# A minibinder against holo-[acyl-carrier-protein] synthase

The only tryptophan in our target sequence, holo-[acyl-carrier-protein] synthase from Halanaerobium, belongs to a largely helical site where aromatic side chains lie among lysines and arginines. We follow a 71-residue minibinder as a script makes substitutions in it, always working from the running best. All structures and binding effects here come from computer prediction, not from experiments.

Target sequence: MIIGTGVDIVKNNRIKVLIQKYEAHFLEKVYTKAEISYCQAKKDYAASFAARFAAKEAVLKALGTGMRNNSWQEIEILNNQLGKPEISLFGKTKTRATELKISNIFLSIAHEKEYSIAQVIMEGVK

Starting binder sequence: MTPEELEAKVERAVDQEHEDVEEIRRAYHEGKLSREEAERKIDDIIIDAGLVRDAEEVDVMERIMRRRVFN

The two are predicted to dock like this:
Amino acid sequence: MIIGTGVDIVKNNRIKVLIQKYEAHFLEKVYTKAEISYCQAKKDYAASFAARFAAKEAVLKALGTGMRNNSWQEIEILNNQLGKPEISLFGKTKTRATELKISNIFLSIAHEKEYSIAQVIMEGVK
Amino acid sequence: MTPEELEAKVERAVDQEHEDVEEIRRAYHEGKLSREEAERKIDDIIIDAGLVRDAEEVDVMERIMRRRVFN
Repeated sequence: MIIGTGVDIVKNNRIKVLIQKYEAHFLEKVYTKAEISYCQAKKDYAASFAARFAAKEAVLKALGTGMRNNSWQEIEILNNQLGKPEISLFGKTKTRATELKISNIFLSIAHEKEYSIAQVIMEGVK
Repeated sequence: MTPEELEAKVERAVDQEHEDVEEIRRAYHEGKLSREEAERKIDDIIIDAGLVRDAEEVDVMERIMRRRVFN
């Protein structure tokens, strides 16, 4: 059964401005080291980072938790060997998912020049 | 919106939403925070705001917060 859903849209330029101004201070606050390494290598790095921020926000909405600074690092989006982005949860965010009996998390990402959007569906048992 | 109206709006938001700015100010002037430590704490607040607010508002917010903490 569907336990929760979330959607978030992010303006790519907001992320770009934060990266340009705060560099590692911003990036290390929001993203894991693996995410930073992956996204920095992209020519359109701002969209890559924005899509992952939108995904993190969509996860938090699907879990029904409020936005918290510490939660962003606990949500990791990396591509599998087929190039499909997948979500890994850690820490308190993972504990919350376990409490809700979530068994599967599905992610879809889309982006254009100006915006990135992510949708999350969480499936589990009653 | 005029520049003056924008500044007044942002100043009200700082007053209402960021009591932590005053805590940073006190800690800095009491010597409990270095200049670098106070700037990092302000940067954390501004980064969070930049994820949800228009860039124009965030620029004004940064100026107000730095002025309050260091002046």

Helix 2 of the binder supplies most of the starting contacts. Its Ile47 and Leu51 lie against the target's aromatic residues, with Leu51 reaching the tryptophan, Trp72. Acidic residues on this helix, the following loop and helix 3 pair with positive charges on the target.

## Helix 2 and the aromatic surface

The first design carries D44H. Binder Asp44 forms a hydrogen bond to target His25 and a salt bridge with Lys29. The substitution is predicted to diminish binding sharply, and the binder can no longer be placed with confidence. Histidine is bulkier and usually neutral, so it probably cannot replace a short carboxylate serving both partners.

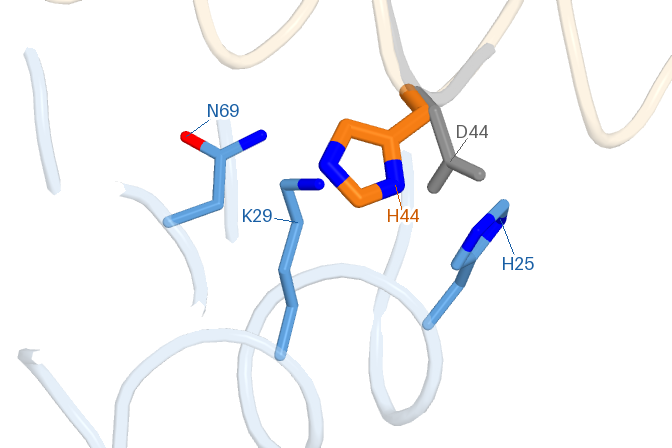
D44H, overlaid on the earlier pose, with the old side chain gray, the new one orange and target His25, Lys29 and Asn69 blue. Throughout, dashed lines are the polar contacts of just the one model drawn; the text follows the consensus of the predictions, so the two can differ.

Next come D43N, I47M and R53K together. Binder Asp43 rests on target Tyr22, Ile47 fits against Tyr22, His25, Phe26 and Lys29, and the loop's Arg53 grazes Arg14. This combination is predicted to diminish binding greatly. No reliable pose emerges. Flexible methionine may fit less well than branched isoleucine, but its effect cannot be separated from the others.

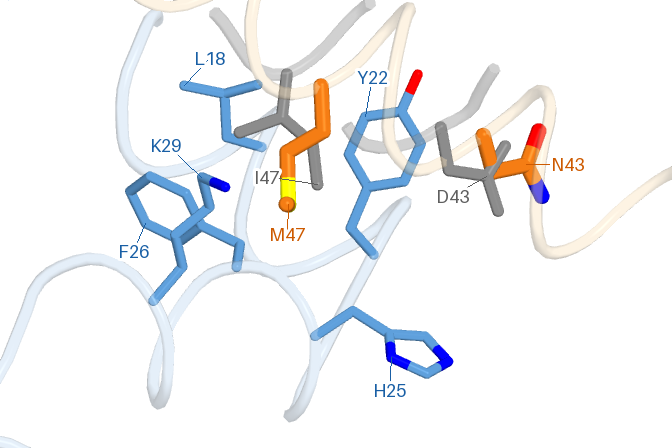
I47M and D43N beside target Leu18, Tyr22, His25, Phe26 and Lys29.

## Helix 3 and its neighbors

E62Y replaces a helix 3 glutamate that pairs with target Lys21. Tyrosine here is predicted to diminish binding. Its ring only brushes target Tyr22, and binder Leu51 loses contact with Trp72. A glancing aromatic contact seems a poor exchange for a salt bridge.

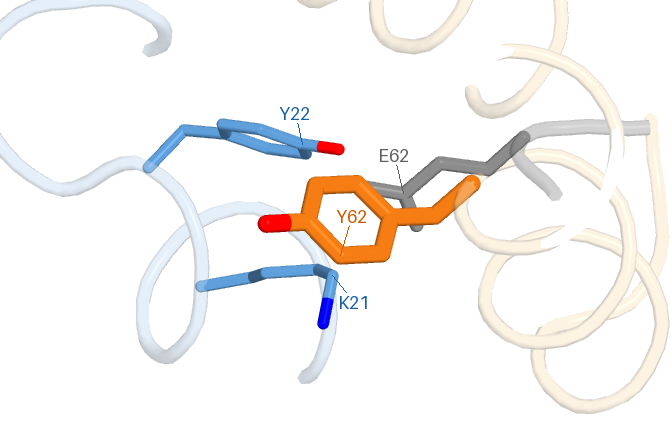
E62Y with target Lys21 and Tyr22.

A55P changes the start of helix 3, where alanine makes no lasting contact with the target. It is predicted to boost binding, and this design becomes the running best. Pro55 now rests against target Val17. Proline is well tolerated at the beginning of a helix, and it may both add nonpolar contact and steady the adjoining loop.

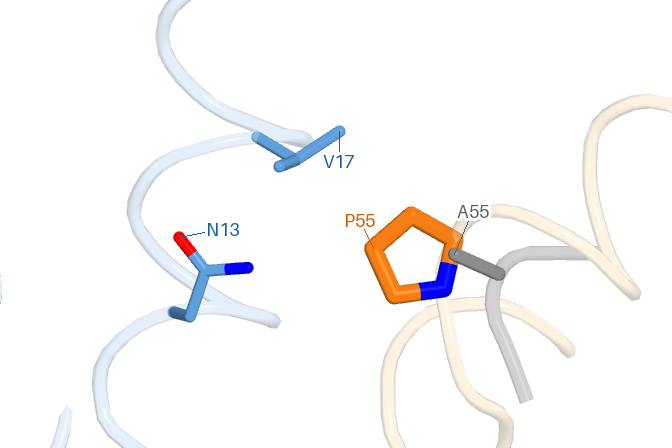
A55P near target Asn13 and Val17.

With Pro55 carried forward, the next design adds D44E, D59N and E62D. Binder Asp44 engages target His25 and Lys29, while Asp59 and Glu62 both pair with Lys21 in the running best. The set is predicted to diminish binding substantially. Glu44 and Asp62 keep their salt bridges, but the His25 hydrogen bond goes and Asn59 has no steady partner. Binder Leu51 gains contacts with target Arg14 and Val30, while Val52 lets go of Arg14 and Asp54 of Lys11. Altered reach and lost charge could both contribute.

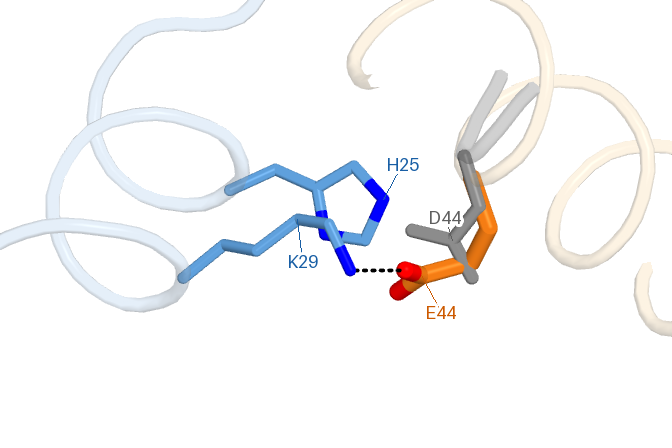
D44E with target His25 and Lys29.

## The nonpolar face of helix 2 and the loop

V52Y enlarges a binder residue whose backbone forms a hydrogen bond with target Arg14. Predicted binding is essentially unchanged, so valine stays. The tyrosine does reach target Phe53, a reminder that an added contact need not bring a net gain.

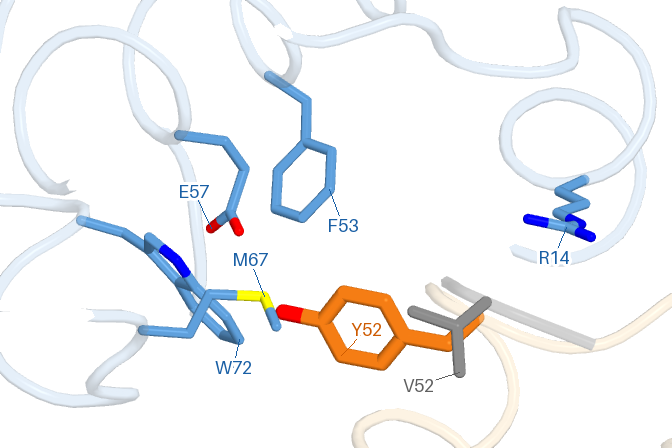
V52Y among target Arg14, Phe53, Glu57, Met67 and Trp72.

Another design combines R40H, I47L and D59A. Binder Arg40 leans on target His25, Ile47 sits among the aromatic rings, and Asp59 pairs with Lys21. Together they are predicted to diminish binding severely, leaving no trustworthy pose. Leucine matches isoleucine in size but branches differently, which might spoil the fit, although either accompanying substitution could also be responsible.

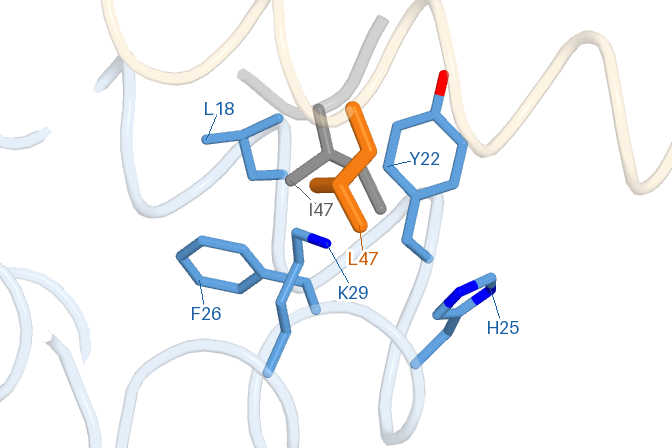
I47L against target Leu18, Tyr22, His25, Phe26 and Lys29.

Now consider L51R, R53K and D54A. Binder Leu51 touches target Leu18, Phe26, Phe53 and Trp72. In the loop, the Arg53 backbone bonds to target Arg14, and Asp54 pairs with Lys11 and Arg14. These substitutions are predicted to diminish binding by a wide margin, and the binder's placement becomes uncertain. Putting a charge into a hydrophobic patch and removing an acid beside two basic residues are both plausible causes.

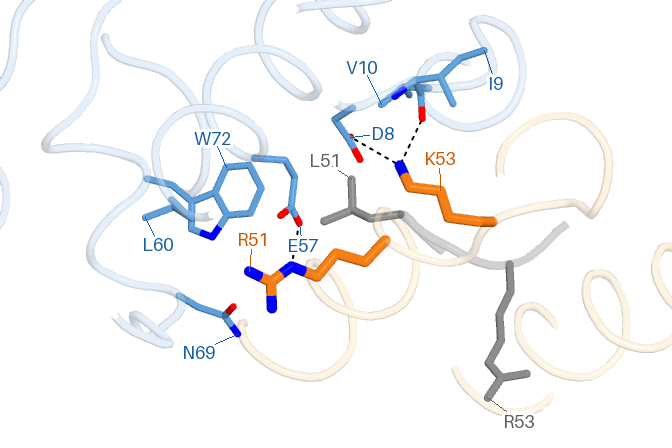
L51R and R53K with target residues including Glu57, Leu60, Asn69 and Trp72.

I47V, D54E and P55S alter the binder's contacts with the target's aromatic cluster, its Lys11 and Arg14, and its Val17, respectively. The trio is predicted to diminish binding greatly. There is no dependable pose to inspect. Valine and serine offer less nonpolar surface than the residues they replace, and glutamate extends the charge outward, so several losses may add up.

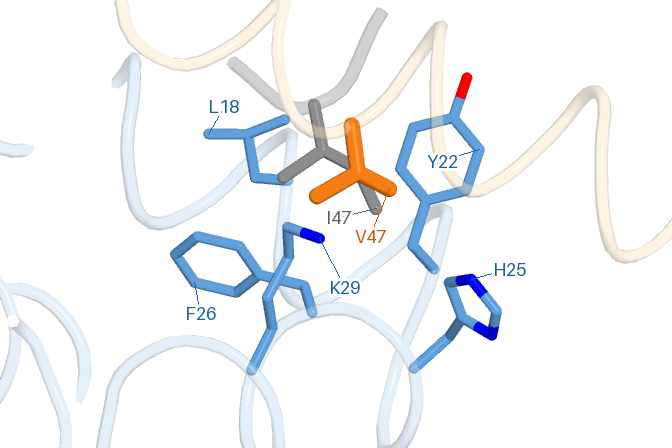
I47V beside target Leu18, Tyr22, His25, Phe26 and Lys29.

The next design brings E23D, G50P and R53K. Binder Glu23, in helix 1, has no steady target partner, Gly50 skims target Arg14 and Leu18, and Arg53 bonds to Arg14 through its backbone. The combination is predicted to diminish binding steeply. The binder shifts: Asp23 still has no partner, Pro50 grazes target Arg68, and Lys53 only brushes Lys11 and Arg14. New interactions form with target His25, Trp72 and Asn13, but binder Ile47 leaves His25 and Leu51 leaves Leu18 and Phe26. Proline within a helix breaks backbone hydrogen bonding, which may explain the contrast with position 55.

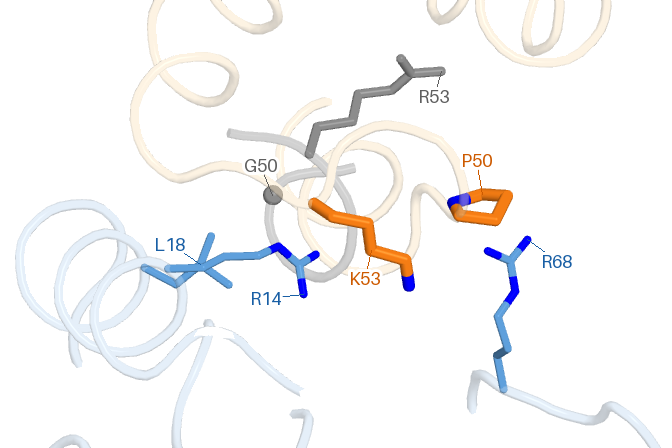
R53K and G50P near target Arg14, Leu18 and Arg68.

## The acidic contacts and the packing between them

D44I puts a branched hydrocarbon where the binder's aspartate meets target His25 and Lys29. On its own, it is predicted to diminish binding sharply. Ile44 makes only faint contact with Lys29. As with histidine, the likely cost is the loss of both polar interactions.

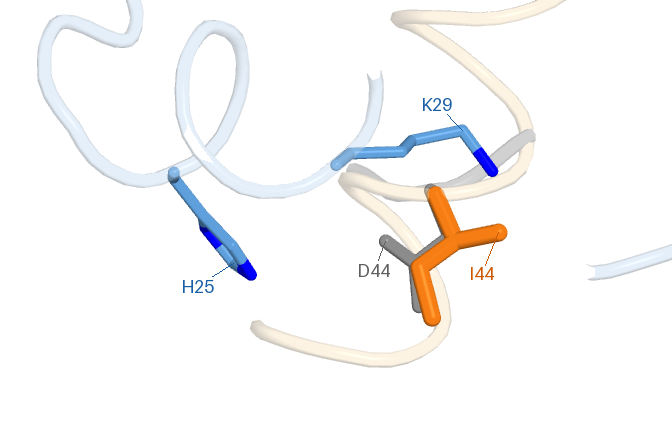
D44I with target His25 and Lys29.

D54E, this time alone, lengthens the loop acid that bridges target Lys11 and Arg14. The extra methylene is predicted to diminish binding. Glu54 pairs only with Arg14, and binder Val52 loses its backbone hydrogen bond to that arginine. Aspartate apparently holds the charge at a better distance for both partners.

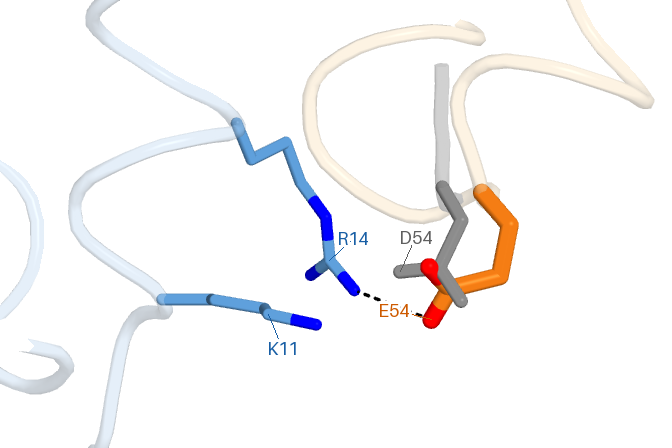
D54E with target Lys11 and Arg14.

D44L, D48F and R53K arrive together. Binder Asp44 and Asp48 share target Lys29, Asp44 also bonds to His25, and the Arg53 backbone engages Arg14. This set is predicted to diminish binding severely. No convincing pose remains, plausibly because Lys29 has lost both acidic partners.

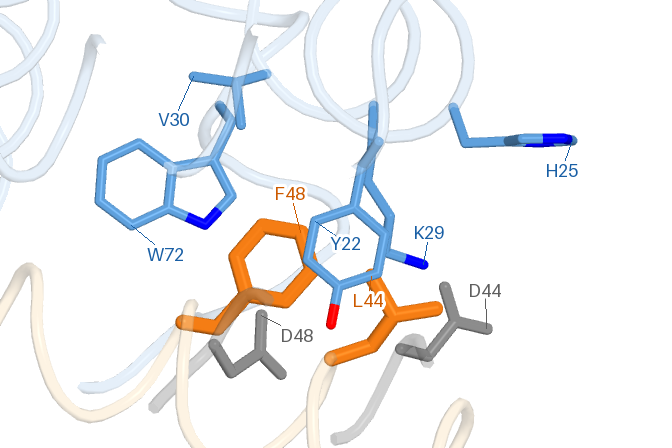
D48F and D44L among target Tyr22, His25, Lys29, Val30 and Trp72.

I47F introduces a ring where the binder's isoleucine meets target Tyr22, His25, Phe26 and Lys29. Phenylalanine is predicted to diminish binding greatly, and the complex cannot be modelled with confidence. The space may suit isoleucine's particular shape. That reading also fits the methionine, leucine and valine designs, though each carries other substitutions.

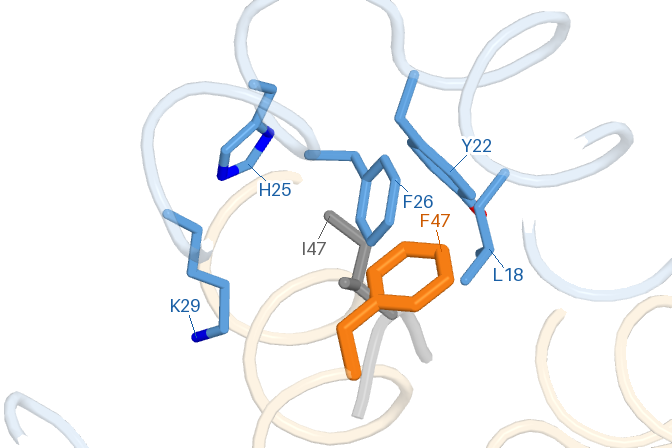
I47F, overlaid on the earlier pose, with target Leu18, Tyr22, His25, Phe26 and Lys29.

Take D44E, D48Y and V52A next. The two binder aspartates pair with target Lys29, Asp44 also bonds to His25, and the Val52 backbone meets Arg14. These substitutions are predicted to diminish binding substantially. Ala52 preserves the backbone bond and Tyr48 lies against target Lys29 and Trp72, but Glu44 scarcely reaches His25 or Lys29. The new packing probably cannot repay the missing salt bridges.

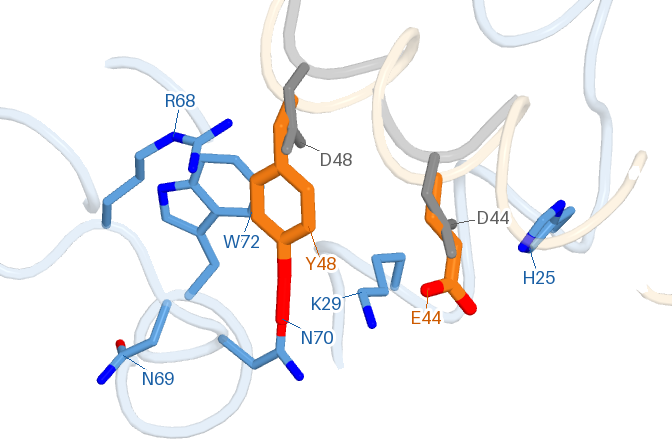
D48Y and D44E with target residues including His25, Lys29 and Trp72.

D59E lengthens a helix 3 acid paired with target Lys21. It is predicted to leave binding about the same and is not kept. Glu59 has no steady contact, so this salt bridge appears dispensable, perhaps because binder Glu62 also serves Lys21.

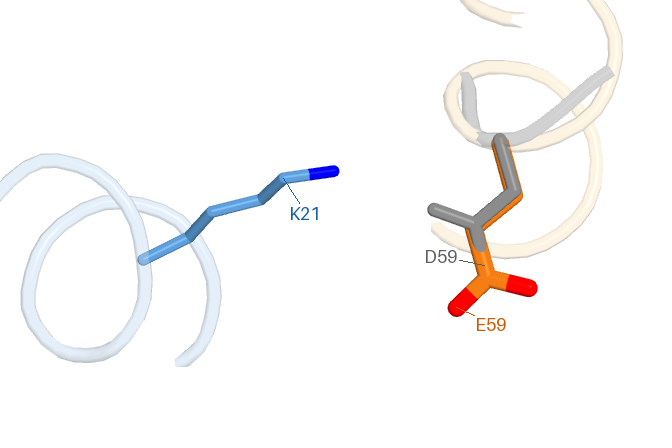
D59E near target Lys21.

Another design joins R40Y, D48E and V52Y. Binder Arg40 rests on target His25, Asp48 pairs with Lys29, and the Val52 backbone bonds to Arg14. The combination is predicted to boost binding and becomes the running best. Tyr40 stays against His25, while Glu48 keeps the salt bridge and lies along Lys29 and Trp72. Tyr52 touches target Phe53 and Glu57, forming a hydrogen bond to the latter, and binder Ile47 loses contact with Lys29. Adding packing while retaining the acid may explain the gain. No single substitution can take the credit, and V52Y alone makes little difference.

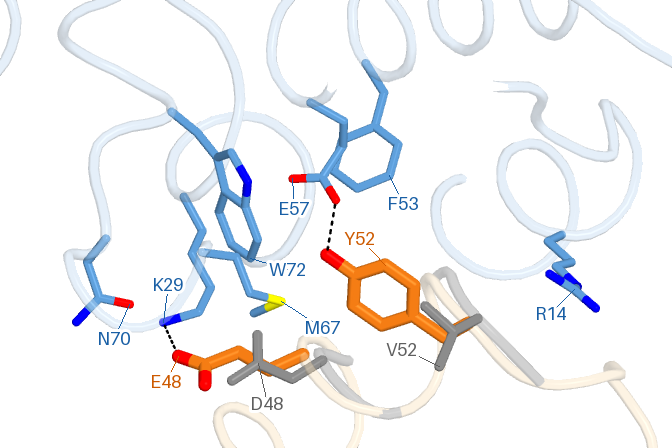
D48E and V52Y with target residues including Lys29, Phe53, Glu57 and Trp72.

## The whole interface

The best design overall carries R40Y, D48E, V52Y and A55P. Together these are predicted to boost binding greatly over the start, with a confidently modelled interface.

Final binder sequence: MTPEELEAKVERAVDQEHEDVEEIRRAYHEGKLSREEAEYKIDDIIIEAGLYRDPEEVDVMERIMRRRVFN

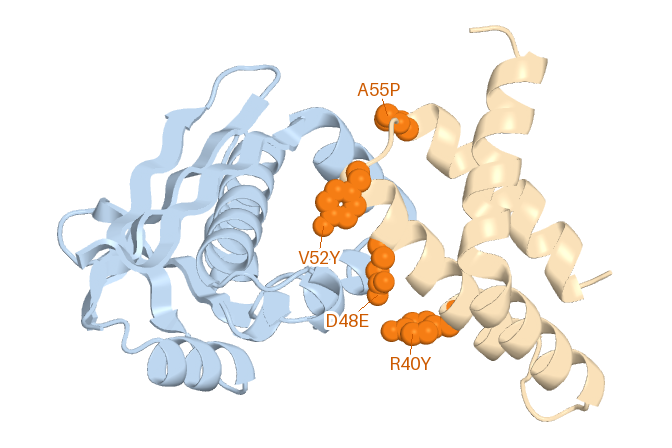
The final complex, with the target pale blue, the binder pale orange and the side chains that differ from the start as orange spheres.

The predictions favor a helix that presents aliphatic side chains to the target's aromatic surface: binder Ile47 against Tyr22, His25 and Phe26, and binder Leu51 against Leu18, Phe26, Phe53 and Trp72. Proline suits binder position 55, beside target Val17. Tyrosines at binder positions 40 and 52 are supported as part of a set with Glu48.

Around this core, the predictions favor acids of suitable length. Aspartate suits binder position 44, facing target His25 and Lys29, and position 54, facing Lys11 and Arg14. Glutamate serves at position 48 for Lys29 and at position 62 for Lys21. The changes to avoid, by these predictions, are exchanging those acids for hydrophobic groups and reshaping Ile47, and, less certainly, placing a charge at position 51 or a proline within helix 2.